Q: What chemical problem does this site on the SlyX protein from Rhodobacterales pose?

A: Its largely helical surface mixes leucines and isoleucines with acidic and other polar side chains. A binder has to cover the greasy parts without leaving nearby charges stranded.

Q: Here is the target: MPKYNETFELSVEDVDLIETALRQTKSELAGQMVEQDEVDEEVDQSVRQIHDLLGRLHNQKVFYRPHQQPYIGG

And the starting minibinder, of 78 residues: SDEALERLALRRARRFIEEERRQGSSLSREELLDRGAKVVAAVIAAARGAPSFSDVFSEDNASIYREAKRALDRFLDQ

This is the structural model for those sequences.
Amino acid sequence: MPKYNETFELSVEDVDLIETALRQTKSELAGQMVEQDEVDEEVDQSVRQIHDLLGRLHNQKVFYRPHQQPYIGG
Amino acid sequence: SDEALERLALRRARRFIEEERRQGSSLSREELLDRGAKVVAAVIAAARGAPSFSDVFSEDNASIYREAKRALDRFLDQ
């Protein structure tokens, strides 16, 4: 079986692990800025970008949960 | 900086591996490396502004996964 293009298959467990790691990273970076009482623009931008991705991941998980009632939609 | 982001991402992955070991996980070495590398790639790509989860694991970011896997493999050899 040739594997030319890397296609990443993500299990539900992989997604949960990644979401947890992203939350922990966001919390750590945000905590550094609060503790130092200063804003590093690069750190702040990273926190915002991680936050935005987490929101998108949360919406995708709710939509694809196999045991939950599907939301109403077409 | 890129170096600081890489160290932070690798630290997250190492913590995952250490916690699995502490809990007595039955994950194989390859499973630990695969999941750890996925964590590294996700943290780095997310911090750089990846717009979606599928973008994090696109072909363009596959090198991050492979490099992370090698770094974690060295960590496990210690």
């Amino acid at each position: 079986m040739p594997k030319y293009n890397e296609t990443f298959e993500l299990s539900v467990e992989d997604v949960d692990l990644i979401e947890t790691a992203l939350r922990q990273t966001k919390s750590e970076l945000a905590g550094q800025m609060v503790e130092q009482d200063e804003v590093d623009e690069e750190v702040d931008q990273s926190v915002r970008q991680i936050h935005d991705l987490l929101g998108r991941l949360h919406n995708q998980k709710v939509f694809y949960r196999p045991h939950q009632q599907p939301y109403i939609g077409g | 900086s890129d170096e600081a982001l890489e160290r932070l991402a690798l630290r997250r992955a190492r913590r995952f591996i250490e916690e699995e070991r502490r809990q007595g996980s039955s994950l194989s070495r390859e499973e630990l490396l695969d999941r750890g590398a996925k964590v590294v790639a996700a943290v780095i790509a997310a911090a750089r502004g990846a717009p979606s989860f599928s973008d994090v694991f696109s072909e363009d970011n596959a090198s991050i996964y492979r490099e992370a896997k090698r770094a974690l493999d060295r960590f496990l050899d210690q």

What are the answers based on?

A: Every structure and every effect on binding is a computer prediction, not a measurement. Each mutant is built on the best design so far and compared with it.

Q: What happens with Arg12Glu/Arg35Leu/Lys38Met/Glu59His in the binder?

A: It ranks far worse, with no reliable placement on the target. In the starting design, binder Arg12 forms a salt bridge with target Glu28, while binder Arg35 and Lys38 pair with target Asp14. Losing those positive charges is a plausible cause, though no single mutation can be blamed.

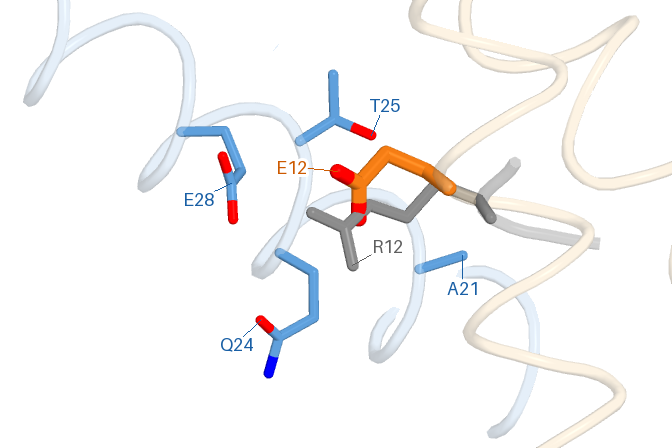
Arg12Glu near target Gln24 and Glu28, with the old side chain gray, the new one orange and target residues blue. Throughout, dashed lines are the polar contacts of just the one model drawn; only those that persist from model to model count as bonds in the text.

Q: And Leu8Phe/Arg12Met/Ala46Lys/Pro51Asn?

A: This is predicted to be very harmful, and the binder's position becomes uncertain. Methionine cannot reproduce binder Arg12's salt bridge or its hydrogen bond to target Gln24. Lysine also puts a charge where binder Ala46 meets the oily target Leu22. Either could contribute.

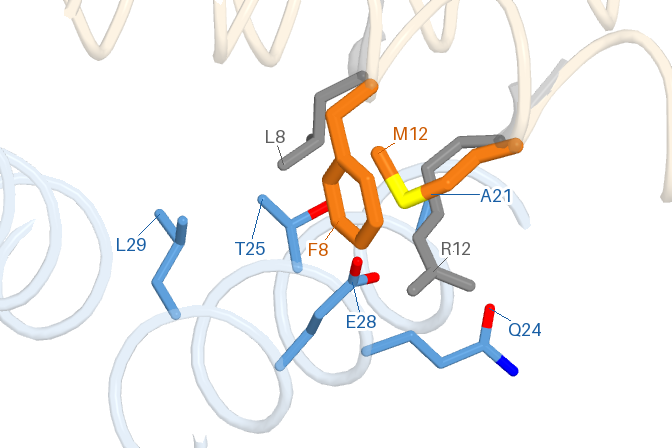
Arg12Met and Leu8Phe, laid onto the earlier design's pose, near target Gln24, Thr25, Glu28 and Leu29.

Q: What about Phe53Leu, in the binder's loop?

A: It ranks better and is carried forward. Leucine keeps the phenylalanine's contacts with target Leu10, Val15 and Leu57 but gives up Ile18, while binder Val43 now reaches target Thr25. The smaller hydrophobic side chain may let the binder settle more comfortably.

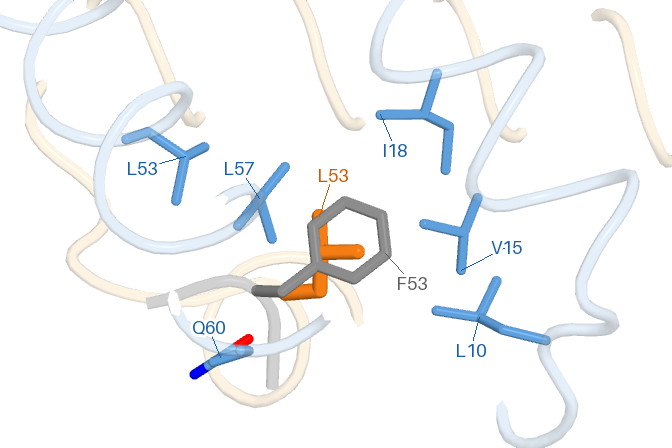
Phe53Leu among target Leu10, Val15, Ile18 and Leu57.

Q: How does Gln23Arg fare?

A: It is predicted to be harmless, but brings no gain and is not kept. Neither side chain at this spot in the binder's first helix makes lasting contact with the target.

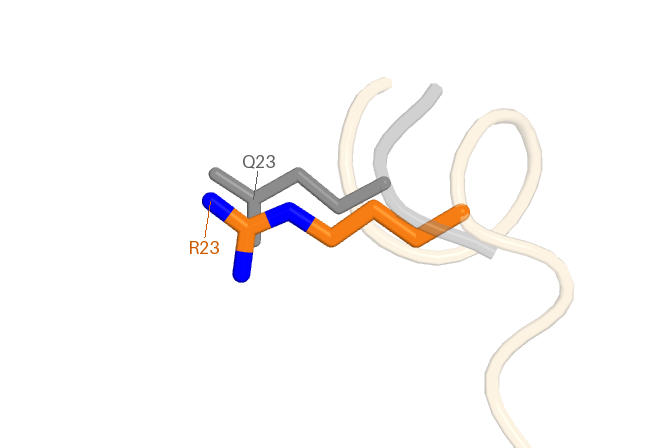
Gln23Arg, with no target residue close enough to draw.

Q: And Ala62Met, in the third helix?

A: The ranking is essentially unchanged, so alanine stays. Methionine reaches target Phe8, which alanine does not, but that extra nonpolar contact brings no evident benefit.

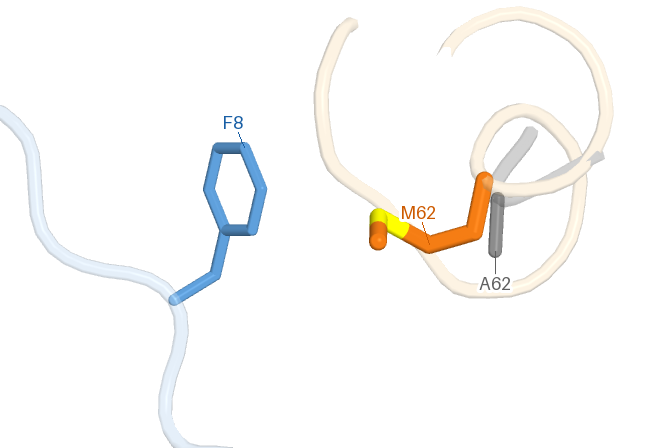
Ala62Met beside target Phe8.

Q: What does Ala47Leu do?

A: It is predicted to be harmful. Binder Ala47, near the end of the second helix, rests against target Ile50 and makes a backbone hydrogen bond to target Ser46. Leucine keeps the former and loses the latter, and binder Val43 leaves target Thr25. The bulk may push the helix out of place.

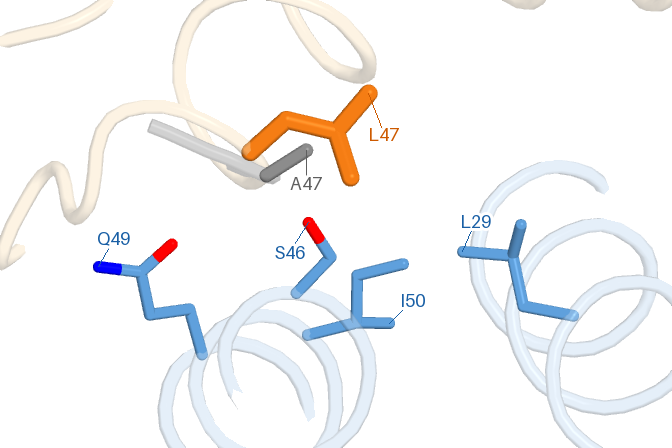
Ala47Leu near target Ser46, Gln49 and Ile50.

Q: And Phe16Trp/Val43Ile/Ala47Leu/Tyr65Phe together?

A: The combination ranks worse. Binder Trp16 still lies against target Leu17, binder Ile43 meets target Leu22 instead of Thr25, and binder Phe65 contacts target Phe8. The backbone bond to target Ser46 is again missing. Ala47Leu is the natural suspect, since it is harmful alone.

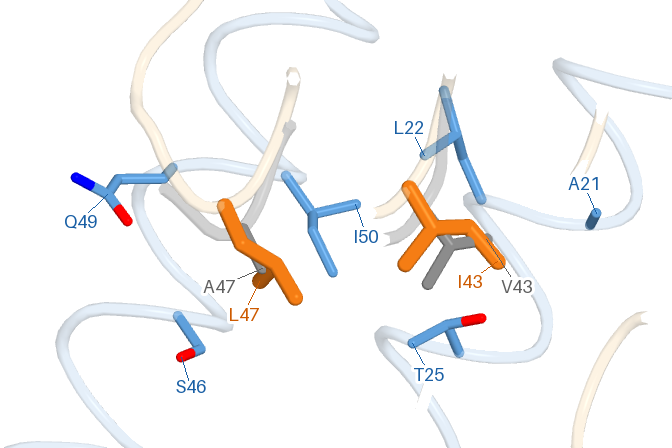
Ala47Leu and Val43Ile near target Leu22, Thr25, Ser46 and Ile50.

Q: What comes of Ala4Arg?

A: It ranks about the same and is set aside. Alanine here, early in the binder's first helix, has no steady partner, whereas arginine forms salt bridges with target Asp40 and Glu42. The loss of binder Ala47's backbone bond to target Ser46 may offset them.

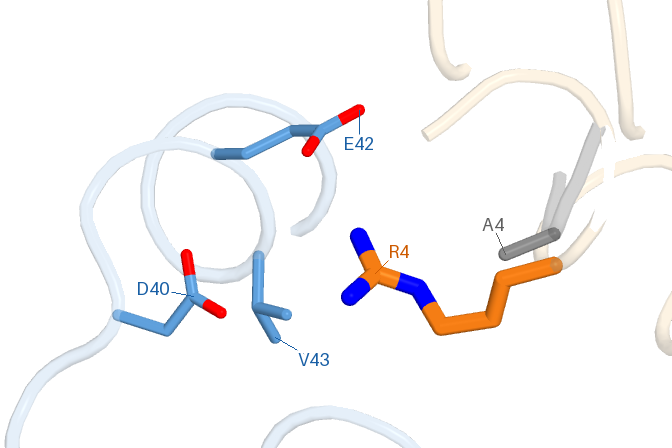
Ala4Arg near target Asp40 and Glu42.

Q: What about Arg35Asn/Ala47Tyr/Arg48Thr/Glu59Gln?

A: It ranks far worse, and no trustworthy complex emerges. Binder Arg48 and Glu59 only graze the target, so the likelier causes are removing binder Arg35's charge beside target Asp14 and putting a large ring in place of binder Ala47.

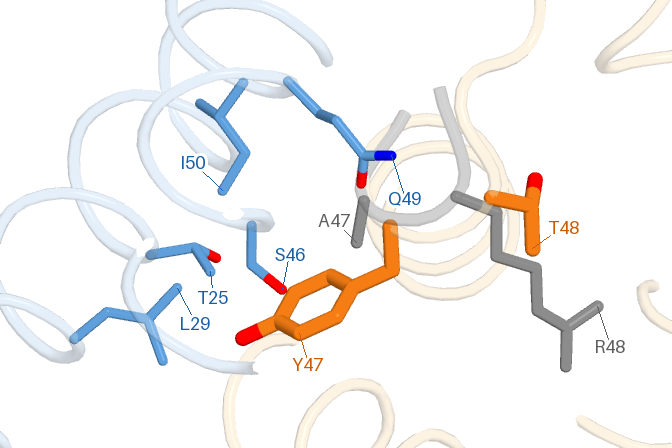
Ala47Tyr and Arg48Thr near target Ser46, Gln49 and Ile50.

Q: And Ala47Ser alone?

A: It is predicted to be very harmful. Serine preserves the backbone bond to target Ser46 but loses the contact with target Ile50. A hydroxyl may be poorly suited to that nonpolar neighbor, although the contacts hardly explain so large a drop.

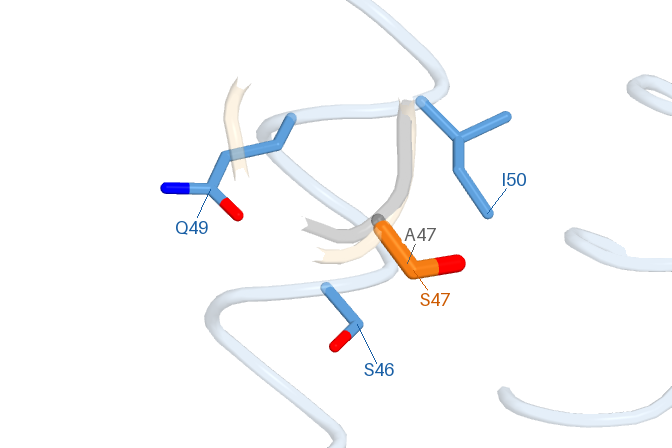
Ala47Ser near target Ser46 and Ile50.

Q: How does Phe16Trp/Ala41Leu/Val43Ile/Pro51Glu fare?

A: It is predicted to be helpful, and all four mutations are carried forward. Binder Leu41 reaches target Phe8, which alanine did not, and binder Trp16 stays against target Leu17. Binder Ile43 only brushes target Ala21, Leu22 and Thr25. Binder Glu51 leans on target Arg56, replacing proline's backbone hydrogen bond, and binder Ala47's backbone bond also goes. Better coverage of target Phe8 could matter, but the credit cannot be divided.

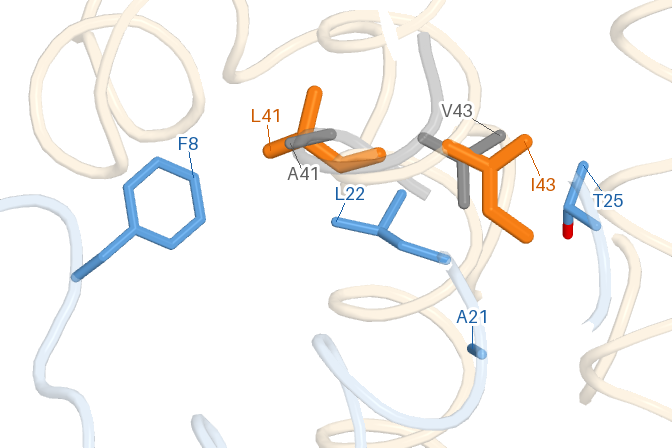
Val43Ile and Ala41Leu near target Phe8, Ala21, Leu22 and Thr25.

Q: What does Ala4Arg do on this background?

A: Again it is predicted to be harmless, with no gain, and is not kept. This time the arginine merely skims target Gln32, suggesting that its earlier salt bridges are not dependable.

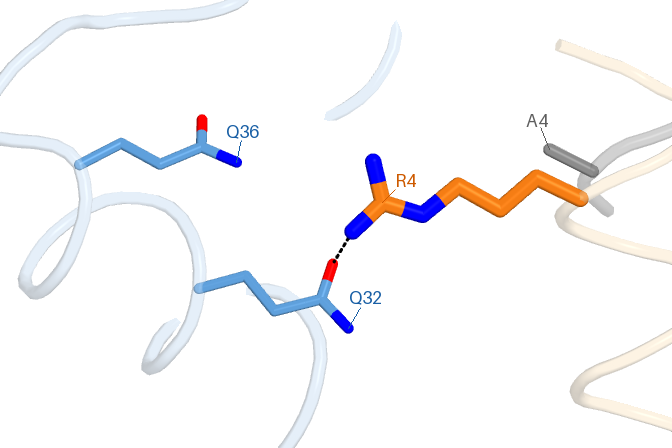
Ala4Arg near target Gln32 and Gln36.

Q: And Arg35Asp/Gly49Tyr/Glu51Met/Tyr65Phe?

A: This mutant ranks far worse and has no dependable docked position. Aspartate replaces binder Arg35's salt bridge with a charge that should repel target Asp14. Tyrosine may also strain the loop where binder Gly49 makes a backbone hydrogen bond to target Gln49. These effects cannot be separated.

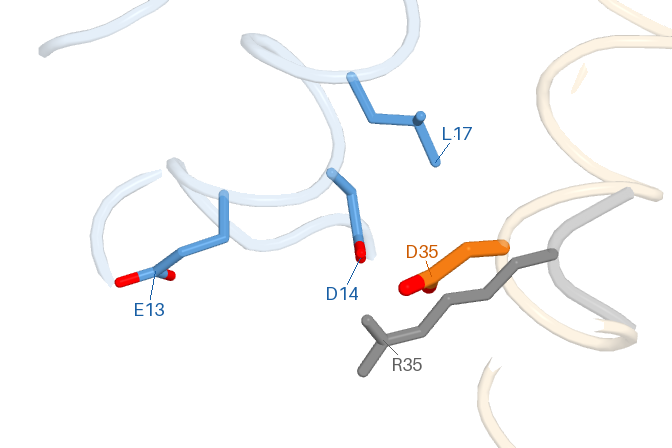
Arg35Asp near target Glu13, Asp14 and Leu17.

Q: What about Leu8Thr/Val39Met/Leu53Val/Ala62Tyr?

A: It ranks about level, so the best design so far stands. Binder Thr8 has only slight contact with target Thr25 and Leu29, and binder Val53 keeps target Leu57 but loses Leu10 and Val15. Binder Met39 retains valine's partners, while binder Tyr62 settles against target Glu6 and Phe8. Gains and losses may cancel.

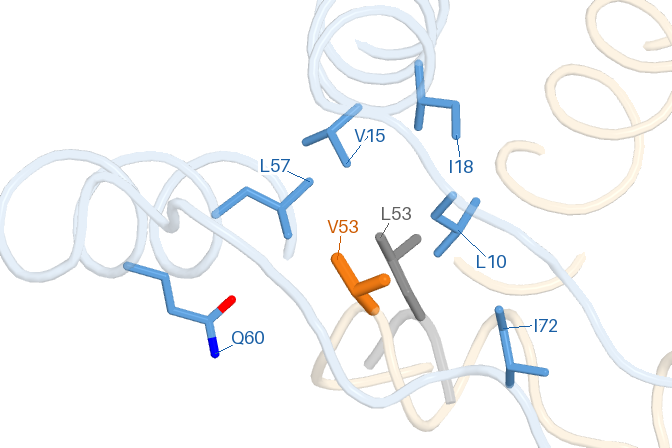
Leu53Val near target Leu10, Val15 and Leu57.

Q: How does Ala47Leu fare in the current design?

A: It ranks worse here too. Leucine adds target Ile50 to alanine's contact with Ser46, but binder Leu8 loses target Leu29, binder Leu53 loses target Val15, and binder Gly49 loses its backbone bond. Such scattered losses suggest that the bulk shifts the whole binder.

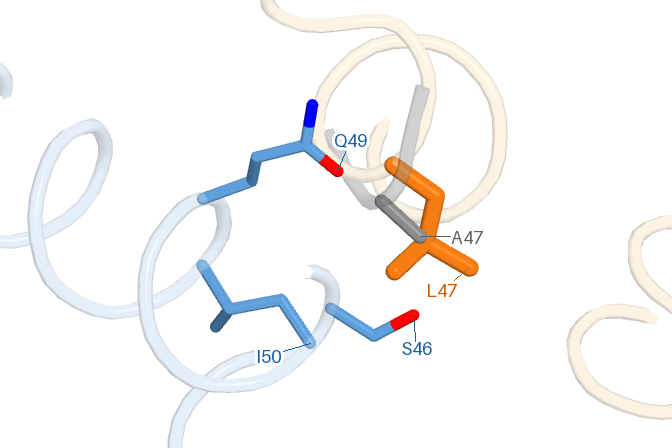
Ala47Leu beside target Ser46, Gln49 and Ile50.

Q: And Ala47Arg?

A: It is predicted to be harmful. Arginine makes hydrogen bonds to target Ser46 and Gln49, yet binder Gly49's backbone bond and binder Leu53's contact with target Val15 both disappear. As with leucine, new local contacts seem to cost the neighboring loop its fit.

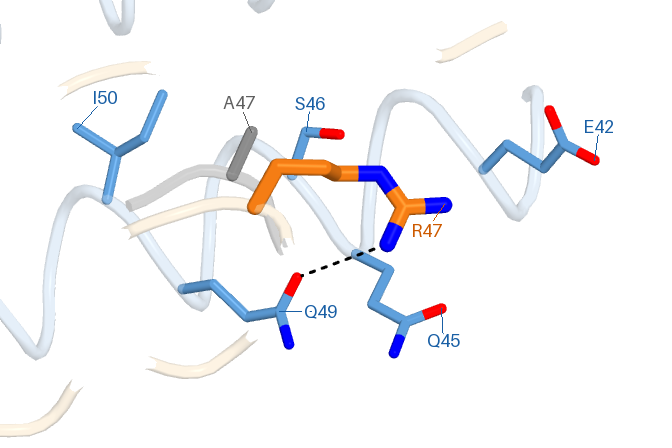
Ala47Arg near target Ser46, Gln49 and Ile50.

Q: What happens with Arg35Leu/Val39Ala/Arg48Glu/Ser54Ala?

A: It ranks worse. Binder Leu35 lies against target Asp14 and Leu17 but cannot form a salt bridge, and binder Ala39 gives up valine's snug contact with target Leu17 and Ala21. Binder Glu48 stays peripheral, and binder Ala54 picks up target Tyr4. The losses in the second helix probably outweigh that addition.

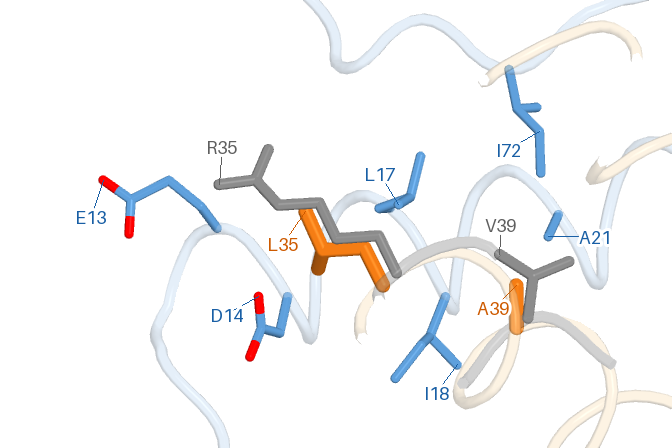
Arg35Leu and Val39Ala near target Asp14, Leu17, Ile18 and Ala21.

Q: And Arg12Ile/Val39Met/Ile43Leu/Arg48Asn?

A: The set is predicted to be very harmful. Binder Ile12 sits against target Ala21, Leu22 and Thr25, abandoning arginine's bonds to Gln24 and Glu28, although binder Arg15 now pairs with that glutamate. Binder Met39 and Leu43 both reach target Ile18, while binder Glu51 loses target Arg56. The added nonpolar contact appears not to compensate for a rearranged interface.

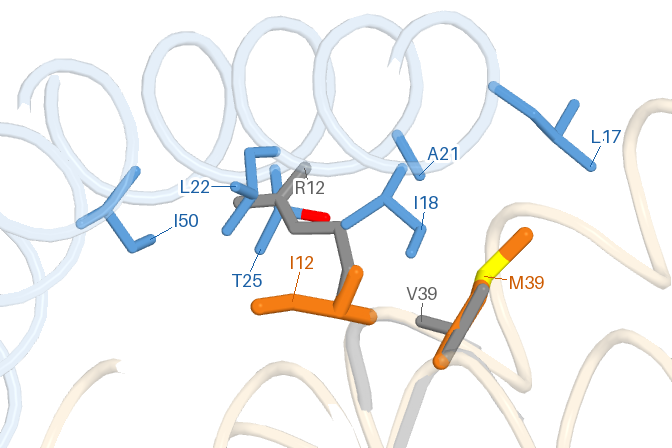
Arg12Ile and Val39Met, with the old binder laid onto the new pose, near target Leu17, Ile18, Ala21, Leu22 and Thr25.

Q: Which design is best overall?

A: The one carrying Phe16Trp/Ala41Leu/Val43Ile/Pro51Glu/Phe53Leu, which ranks far better than the start and has a confidently predicted interface.

Its sequence is: SDEALERLALRRARRWIEEERRQGSSLSREELLDRGAKVVLAIIAAARGAESLSDVFSEDNASIYREAKRALDRFLDQ

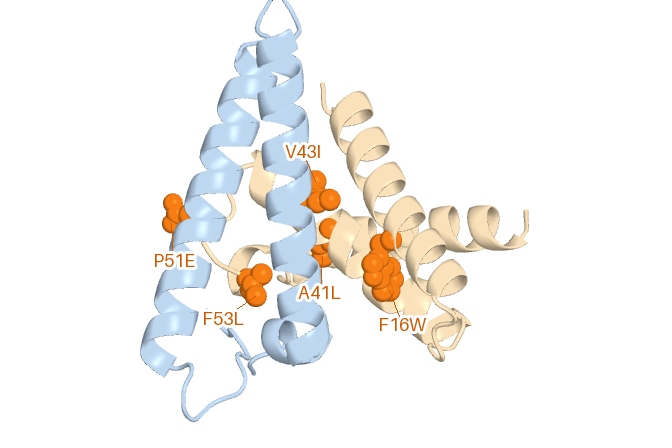
The whole final complex, with the target pale blue, the binder pale orange and side chains that differ from the start as orange spheres.

Q: What does this target want from a binder?

A: The predictions favor a hydrophobic center bordered by positive charges. Binder Trp16, Val39 and Ala42 cover target Leu17, Ala21 and Ile18, and binder Leu8 covers target Thr25 and Leu29. Binder Leu41, Phe57 and Tyr65 gather around target Phe8. At binder position 53, leucine is preferred to phenylalanine against target Leu10, Val15 and Leu57.

Along the border, binder Arg11 and Arg12 pair with target Glu28, and binder Arg35 and Lys38 with target Asp14. Every mutant replacing Arg12, Arg35 or Lys38 ranks worse, though always with other mutations present.

Binder position 47 favors small, nonpolar alanine over leucine, serine or arginine, with Gly49 nearby supplying a backbone hydrogen bond. The predictions argue against crowding this corner or stripping the charges that face the target's acids, and they give no reward for arginine at binder positions 4 or 23.